# An antibody Fv on the helical face of an orphan protein

The surface covered by the antibody was largely helical, with a patch of hydrophobic and neutral polar side chains, an acidic stretch, and an edge formed by isoleucine and histidine. It belonged to an orphan protein, possibly shown here as a single domain. All structures and binding outcomes were computed, and none was measured experimentally.

Target sequence: MTTIKDQDHSKNQQLLRNIVLHAVDQANFTIKNLAKRPTVAMLMECENCLTDFMPVVQMIAVDHIEYAPVYDQMATALDAAQIHGEPVLIELN

Starting Fv: VH: QVELVQSGAEVKKPGESLKISCKGSGYQFTFWSIGWVRQAPGKGLEWMGIIHPFFSEIRYSPSFQGQVTISADKSISTAYLQWSSLKASDTAMYYCAREAKTPTSVYLYYWGQGTLVTVSS VL: DIALTQPASVSGSPGQSITISCTGTSSDVRIIDYVSWYQQHPGKAPKLMIYEASKRPSGVSNRFSGSKSGNTASLTISGLQAEDEADYYCSSGDRSTATFVFGGGTKLTVL

Antibody residues are labelled HC (heavy chain) or LC (light chain) and numbered sequentially along each chain, not by an antibody scheme.

Initially, HC Phe31, Trp32, Phe54 and Phe55 covered a region including target Met54, Gln58, Tyr71 and Leu78. HC Arg98 formed a salt bridge with target Asp79, while HC Lys101 and LC Arg95 paired with target Asp72. Tyrosines from both chains met the edge at target Ile83 and His84.

## CDR-H1 and CDR-H3

Trial 1 combined HC T30S and Y109L and ranked worse than the starting design. HC Thr30 had hydrogen-bonded to target Gln58, and HC Tyr109 had rested against target Ile83. Serine kept the hydroxyl but lacked a methyl group, and leucine offered less surface than the ring. The variant could not be placed confidently, and the cost could not be assigned to either change.

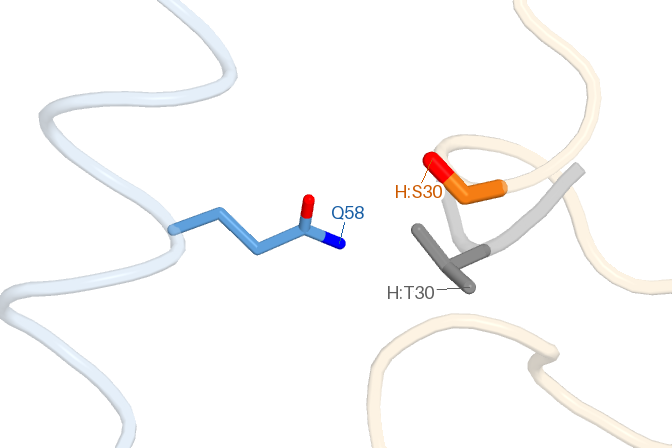
HC T30S beside target Gln58, with the old side chain gray, the new one orange and the target blue. The close-ups each come from a single predicted structure, whose polar contacts are dashed; the discussion ignores those that don't recur across predictions.

In trial 2, HC P103R was predicted to impair binding. This CDR-H3 proline had packed against target Val88, and no reliable pose emerged with arginine. Proline restricts the backbone and offers a compact nonpolar surface, so a flexible, charged replacement may have disturbed both loop shape and packing.

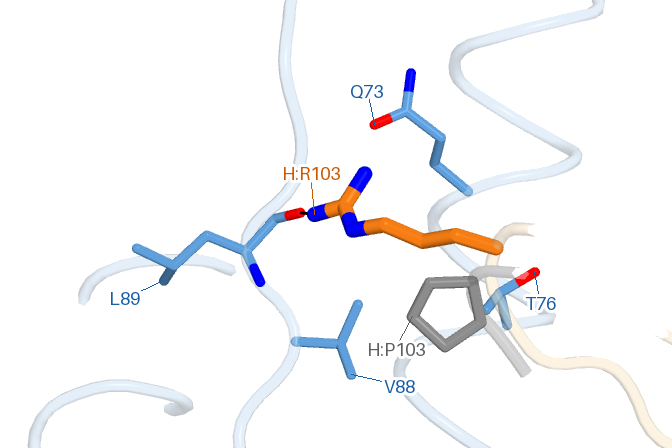
HC P103R with target Gln73, Thr76, Val88 and Leu89.

HC Y107V, in trial 3, was computed to be unfavorable. The CDR-H3 tyrosine had formed a hydrogen bond with target His84. Valine has neither the reach nor the hydroxyl for that bond, a plausible explanation, although the variant's own contacts remained uncertain.

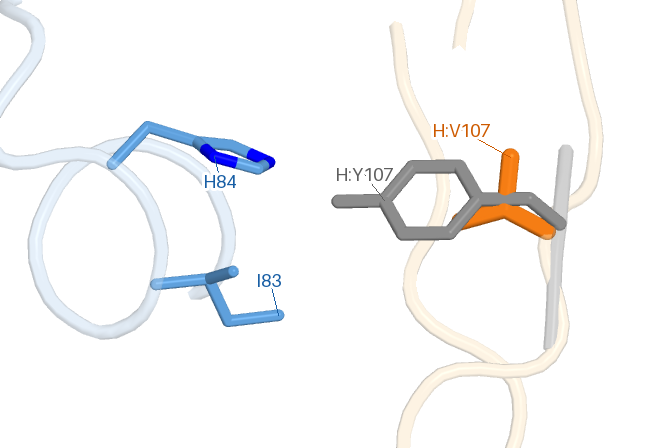
HC Y107V overlaid on the earlier pose, near target Ile83 and His84.

## CDR-L2 and the histidine edge

Trial 4 paired HC P103D with LC S58K, and the modelled interface deteriorated. The proline that met target Val88 again gave way to a charged residue, while LC Ser58 in CDR-L2 had only grazed target Ile83. No dependable pose resulted. Poorer rankings with either charge at HC 103 were consistent with a preference for proline, though the lysine could also have contributed.

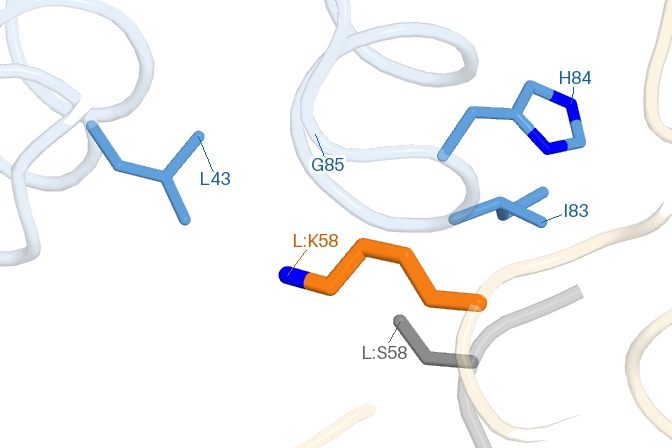
LC S58K with target Leu43, Ile83, His84 and Gly85.

Trial 5 introduced LC P57M alone and was predicted to improve binding. The CDR-L2 proline had made only marginal contact with target His84, whereas methionine packed against it. The longer, flexible side chain probably bridged a gap, and its polarizable sulfur is well suited to lie against a ring. This variant became the current lead.

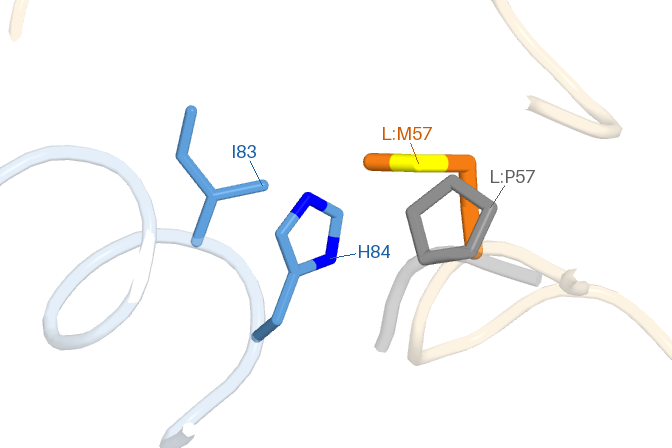
LC P57M beside target Ile83 and His84.

## The aromatic cluster and the acidic stretch

With HC F31Y and A100I, trial 6 ranked far worse than the current lead. HC Phe31 in CDR-H1 had lain against target Met54, Pro55 and Gln58, and HC Ala100 in CDR-H3 had brushed target Asp79 and Ile83. The added hydroxyl may have been costly to bury, or isoleucine may have crowded the loop. Without a trustworthy pose, these possibilities remained open.

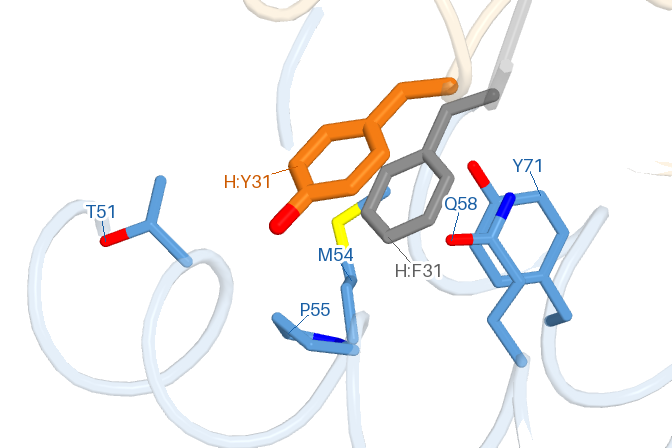
HC F31Y among target Thr51, Met54, Pro55, Gln58 and Tyr71.

HC F54L and A100L, in trial 7, were computed to be strongly unfavorable. HC Phe54 in CDR-H2 had covered target Gln58, Ala61, Val62 and Tyr71, a patch that leucine might span less well than a flat ring. The variant's placement was uncertain. Both enlargements of HC Ala100 accompanied large losses, suggesting limited room near target Asp79, but neither was tested alone.

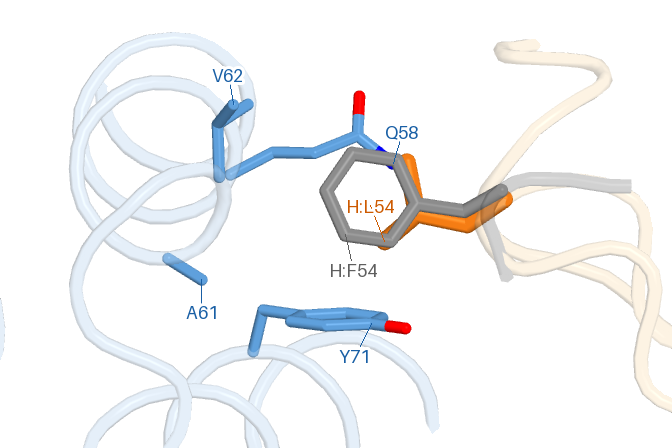
HC F54L superimposed on the earlier pose, with target Gln58, Ala61, Val62 and Tyr71.

Trial 8 made the changes HC H52L and LC M57L, and the modelled interface deteriorated sharply. HC His52 in CDR-H2 had scarcely reached target Tyr71, while LC Met57 had packed against target His84. No pose was well supported. Leucine may have lacked methionine's reach, and the polar histidine ring may have helped organize its own loop.

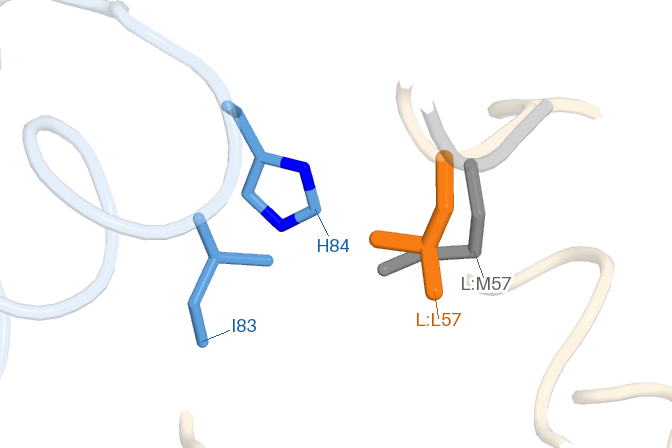
LC M57L laid onto the earlier pose, beside target Ile83 and His84.

In trial 9, HC S33W with P103R was predicted to impair binding severely. HC Ser33 had no persistent target contact, and in the current lead HC Pro103 only skimmed target Thr76 and Val88. These light contacts did not explain so large a loss, and the new pose was unreliable. Tryptophan's bulk in CDR-H1 may have compounded a change in CDR-H3 shape.

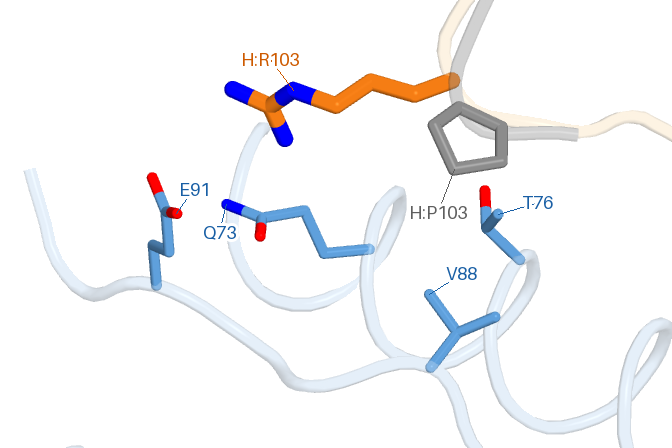
HC P103R overlaid on the earlier pose, with target Gln73, Thr76, Val88 and Glu91.

Trial 10, comprising HC F31I and K101G, ranked far worse. Isoleucine stayed hydrophobic but lacked the ring that had covered target Met54 and Pro55. HC Lys101 in CDR-H3 had paired with target Asp72, packed against Thr76 and made a backbone hydrogen bond to Asp79. Glycine removed the charge and may have loosened the loop, although the resulting contacts could not be established.

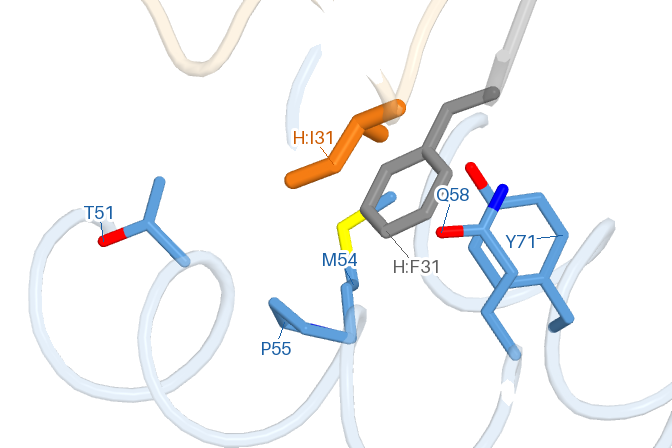
HC F31I with target Thr51, Met54, Pro55, Gln58 and Tyr71.

The combination of HC F31N and LC Y51D in trial 11 was computed to be highly unfavorable. Asparagine offered little nonpolar surface to target Met54 and Pro55. LC Tyr51, a framework residue, had both packed against and hydrogen-bonded to target His84, a dual role that a short aspartate was unlikely to fill. No convincing pose was found, and either lost ring could have mattered.

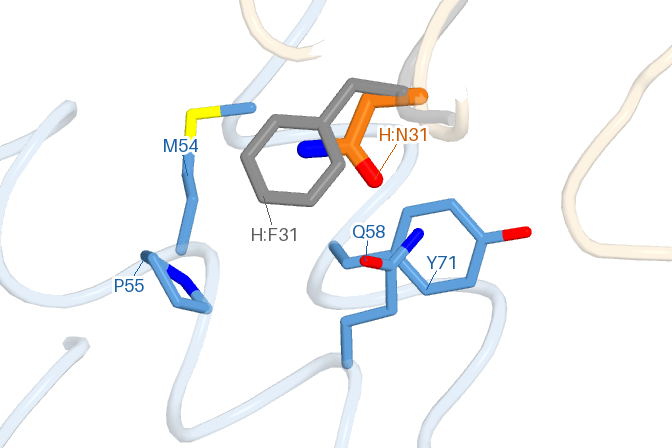
HC F31N placed on the earlier pose, near target Met54, Pro55, Gln58 and Tyr71.

Trial 12 joined HC W32F with K101R, and the modelled interface improved. In CDR-H1, phenylalanine kept tryptophan's packing against target Ala75, Leu78 and Asp79 but gave up its hydrogen bond to Asp79. Arginine preserved lysine's contacts with target Asp72, Thr76 and Asp79 and added packing against Ala75. Nearby, HC Phe31 gained contact with target Thr51, while HC Thr30 lost its side-chain hydrogen bond to target Gln58.

The smaller ring may have let CDR-H1 settle differently, or arginine's broader surface may have helped. Both changes were carried forward in the current lead.

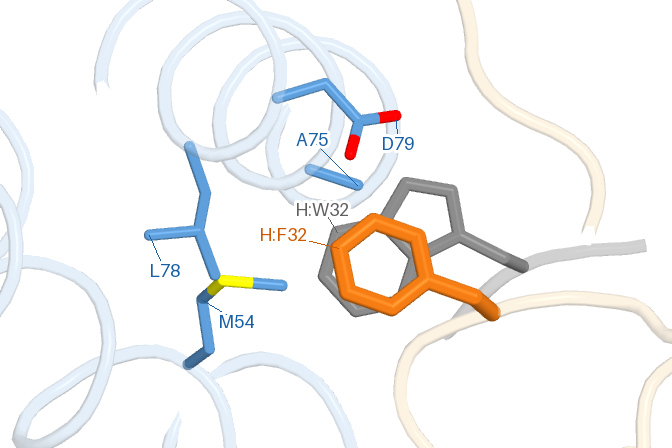
HC W32F among target Met54, Ala75, Leu78 and Asp79.

## The light-chain loops and the middle of CDR-H3

LC I32L and M57L, in trial 13, ranked worse than the current lead. Neither isoleucine nor leucine at LC 32, in CDR-L1, held a steady target contact. At LC 57, methionine's packing against target His84 gave way to glancing contacts with Ile83 and His84. This suggested that hydrophobicity there was insufficient without the appropriate length and shape.

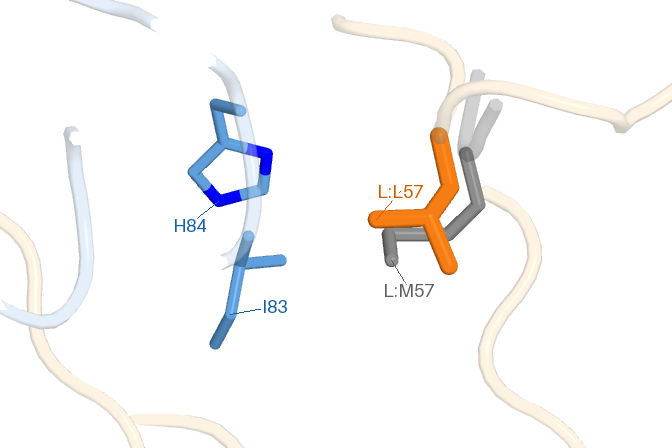
LC M57L next to target Ile83 and His84.

Trial 14 combined LC I31G with M57L and was predicted to impair binding. LC position 31 made no lasting target contact before or after, and LC Leu57 again only grazed target Ile83 and His84. A new hydrogen bond from LC Tyr51 to target Glu86 did not offset the loss. The recurring gap in packing implicated leucine, though glycine might also have destabilized CDR-L1.

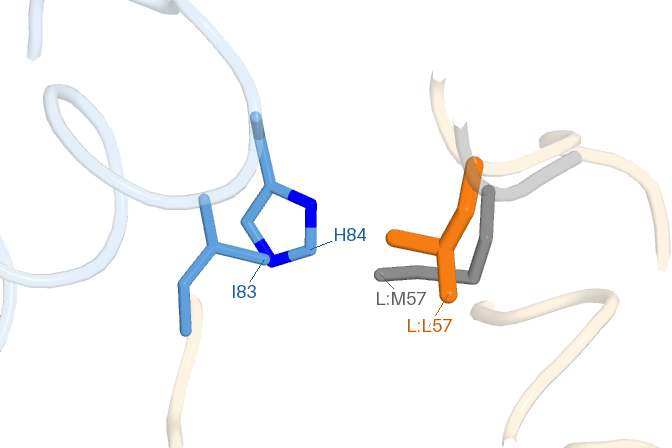
Target Ile83 and His84 alongside LC M57L.

In trial 15, HC T104R and LC I32F were computed to be markedly unfavorable. Neither original residue had engaged the target consistently, and the variant had no dependable pose, so contacts offered no explanation. The larger side chains may have disrupted packing within the antibody.

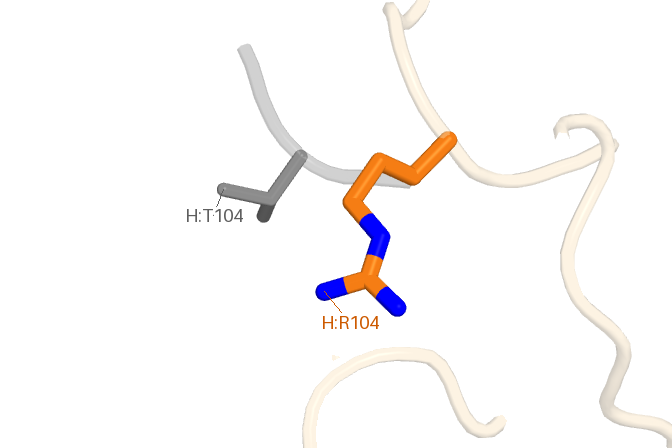
HC T104R overlaid on the earlier pose, with no target residue close enough to draw.

Trial 16 brought together HC P103R and the reversion LC M57P, and it ranked far worse. In the current lead, HC Pro103 packed against target Thr76 and LC Met57 against target His84. The new contacts were uncertain, but the result agreed with trials 2 and 5, which had separately favored proline and methionine at these positions.

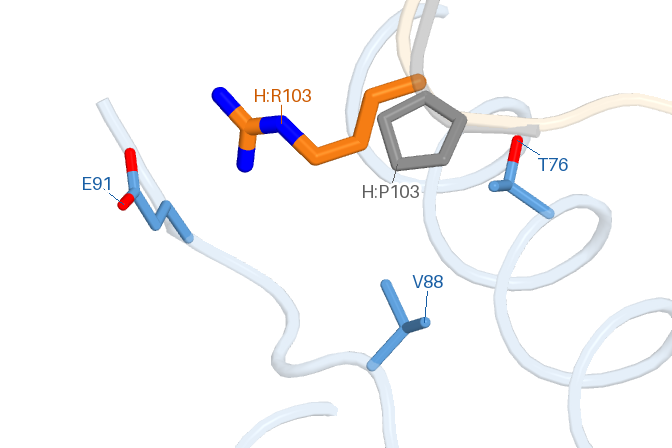
HC P103R near target Thr76, Val88 and Glu91.

## Heavy-chain contacts from target Asp72 to His84

Trial 17 coupled the reversion HC R101K with HC Y110K and ranked better. HC Lys101 retained the salt bridge to target Asp72 and the backbone hydrogen bond to Asp79, without arginine's packing against Ala75 and Thr76. At the end of CDR-H3, HC Tyr110 had rested on target Ile83, whereas lysine made no steady target contact. Elsewhere, HC Phe55 gained packing against target Val62.

The local contacts did not explain the gain. Added positive charge may have complemented the acidic surface, or the Fv may have shifted, but neither change was isolated. The variant became the current lead.

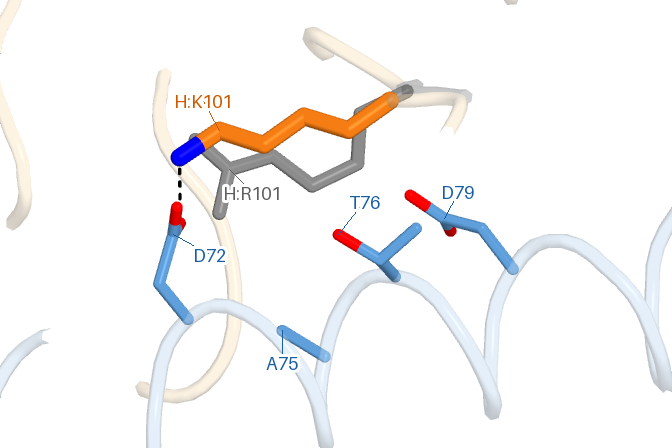
HC R101K with target Asp72, Ala75, Thr76 and Asp79.

With HC F32M and Y107N in trial 18, the modelled interface deteriorated greatly. HC Phe32 had packed against target Ala75, Leu78 and Asp79, and HC Tyr107 had hydrogen-bonded to target His84. Methionine lacked the flat face shared by tryptophan and phenylalanine, and asparagine, like valine earlier, was probably too short to replace tyrosine. No reliable pose was available to check either inference.

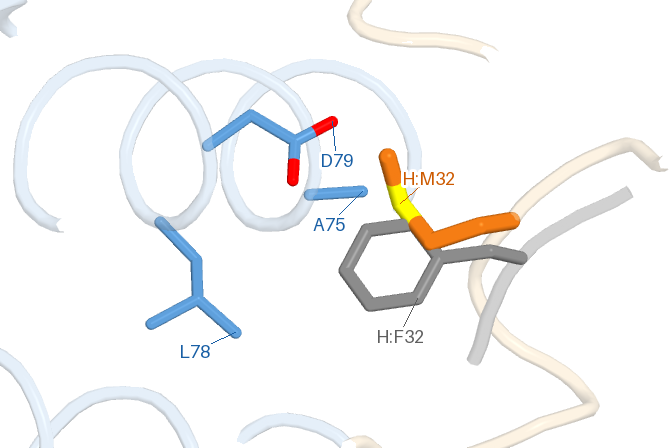
HC F32M beside target Ala75, Leu78 and Asp79.

## The interface as a whole

The best design was that of trial 17, which ranked far better than the start and had a confidently predicted interface. It carried HC W32F, HC Y110K and LC P57M, with HC 101 restored to lysine.

Final Fv: VH: QVELVQSGAEVKKPGESLKISCKGSGYQFTFFSIGWVRQAPGKGLEWMGIIHPFFSEIRYSPSFQGQVTISADKSISTAYLQWSSLKASDTAMYYCAREAKTPTSVYLYKWGQGTLVTVSS VL: DIALTQPASVSGSPGQSITISCTGTSSDVRIIDYVSWYQQHPGKAPKLMIYEASKRMSGVSNRFSGSKSGNTASLTISGLQAEDEADYYCSSGDRSTATFVFGGGTKLTVL

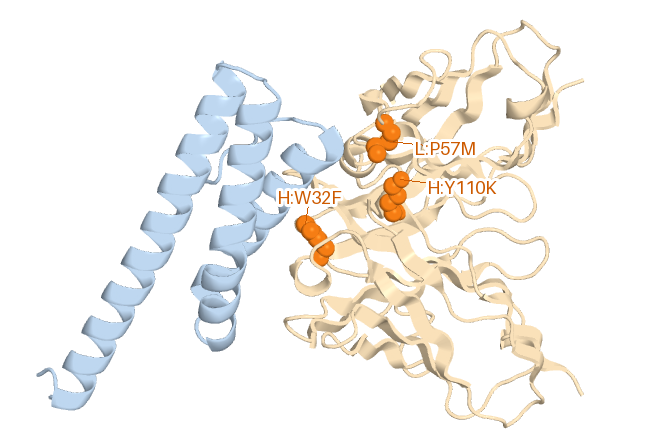
The final complex, with the target pale blue, the binder pale orange and side chains differing from the start as orange spheres.

The predictions favored aromatic cover of the helical face: HC Phe31 against target Thr51, Met54, Pro55 and Leu78, HC Phe32 against target Ala75, Leu78 and Asp79, and HC Phe54 and Phe55 around target Gln58 and Val62. Every lead also met the acidic stretch with positive charge, through HC Arg98 at target Asp79, and through LC Arg95 and lysine or arginine at HC 101 at target Asp72.

At target His84, the predictions favored side chains with reach, most clearly methionine at LC 57 and a hydrogen-bonding tyrosine at HC 107, alongside LC Tyr51. HC Tyr109 covered target Ile83, while the ring at HC 110 was dispensable. Proline was preferred at HC 103.

Single changes argued against arginine at HC 103 and valine at HC 107. Paired changes argued, less decisively, against replacing HC Phe31, removing the rings at HC 32, HC 54 or LC 51, placing leucine at LC 57, and adding bulk at positions with little target contact, such as HC 33, 100 and 104.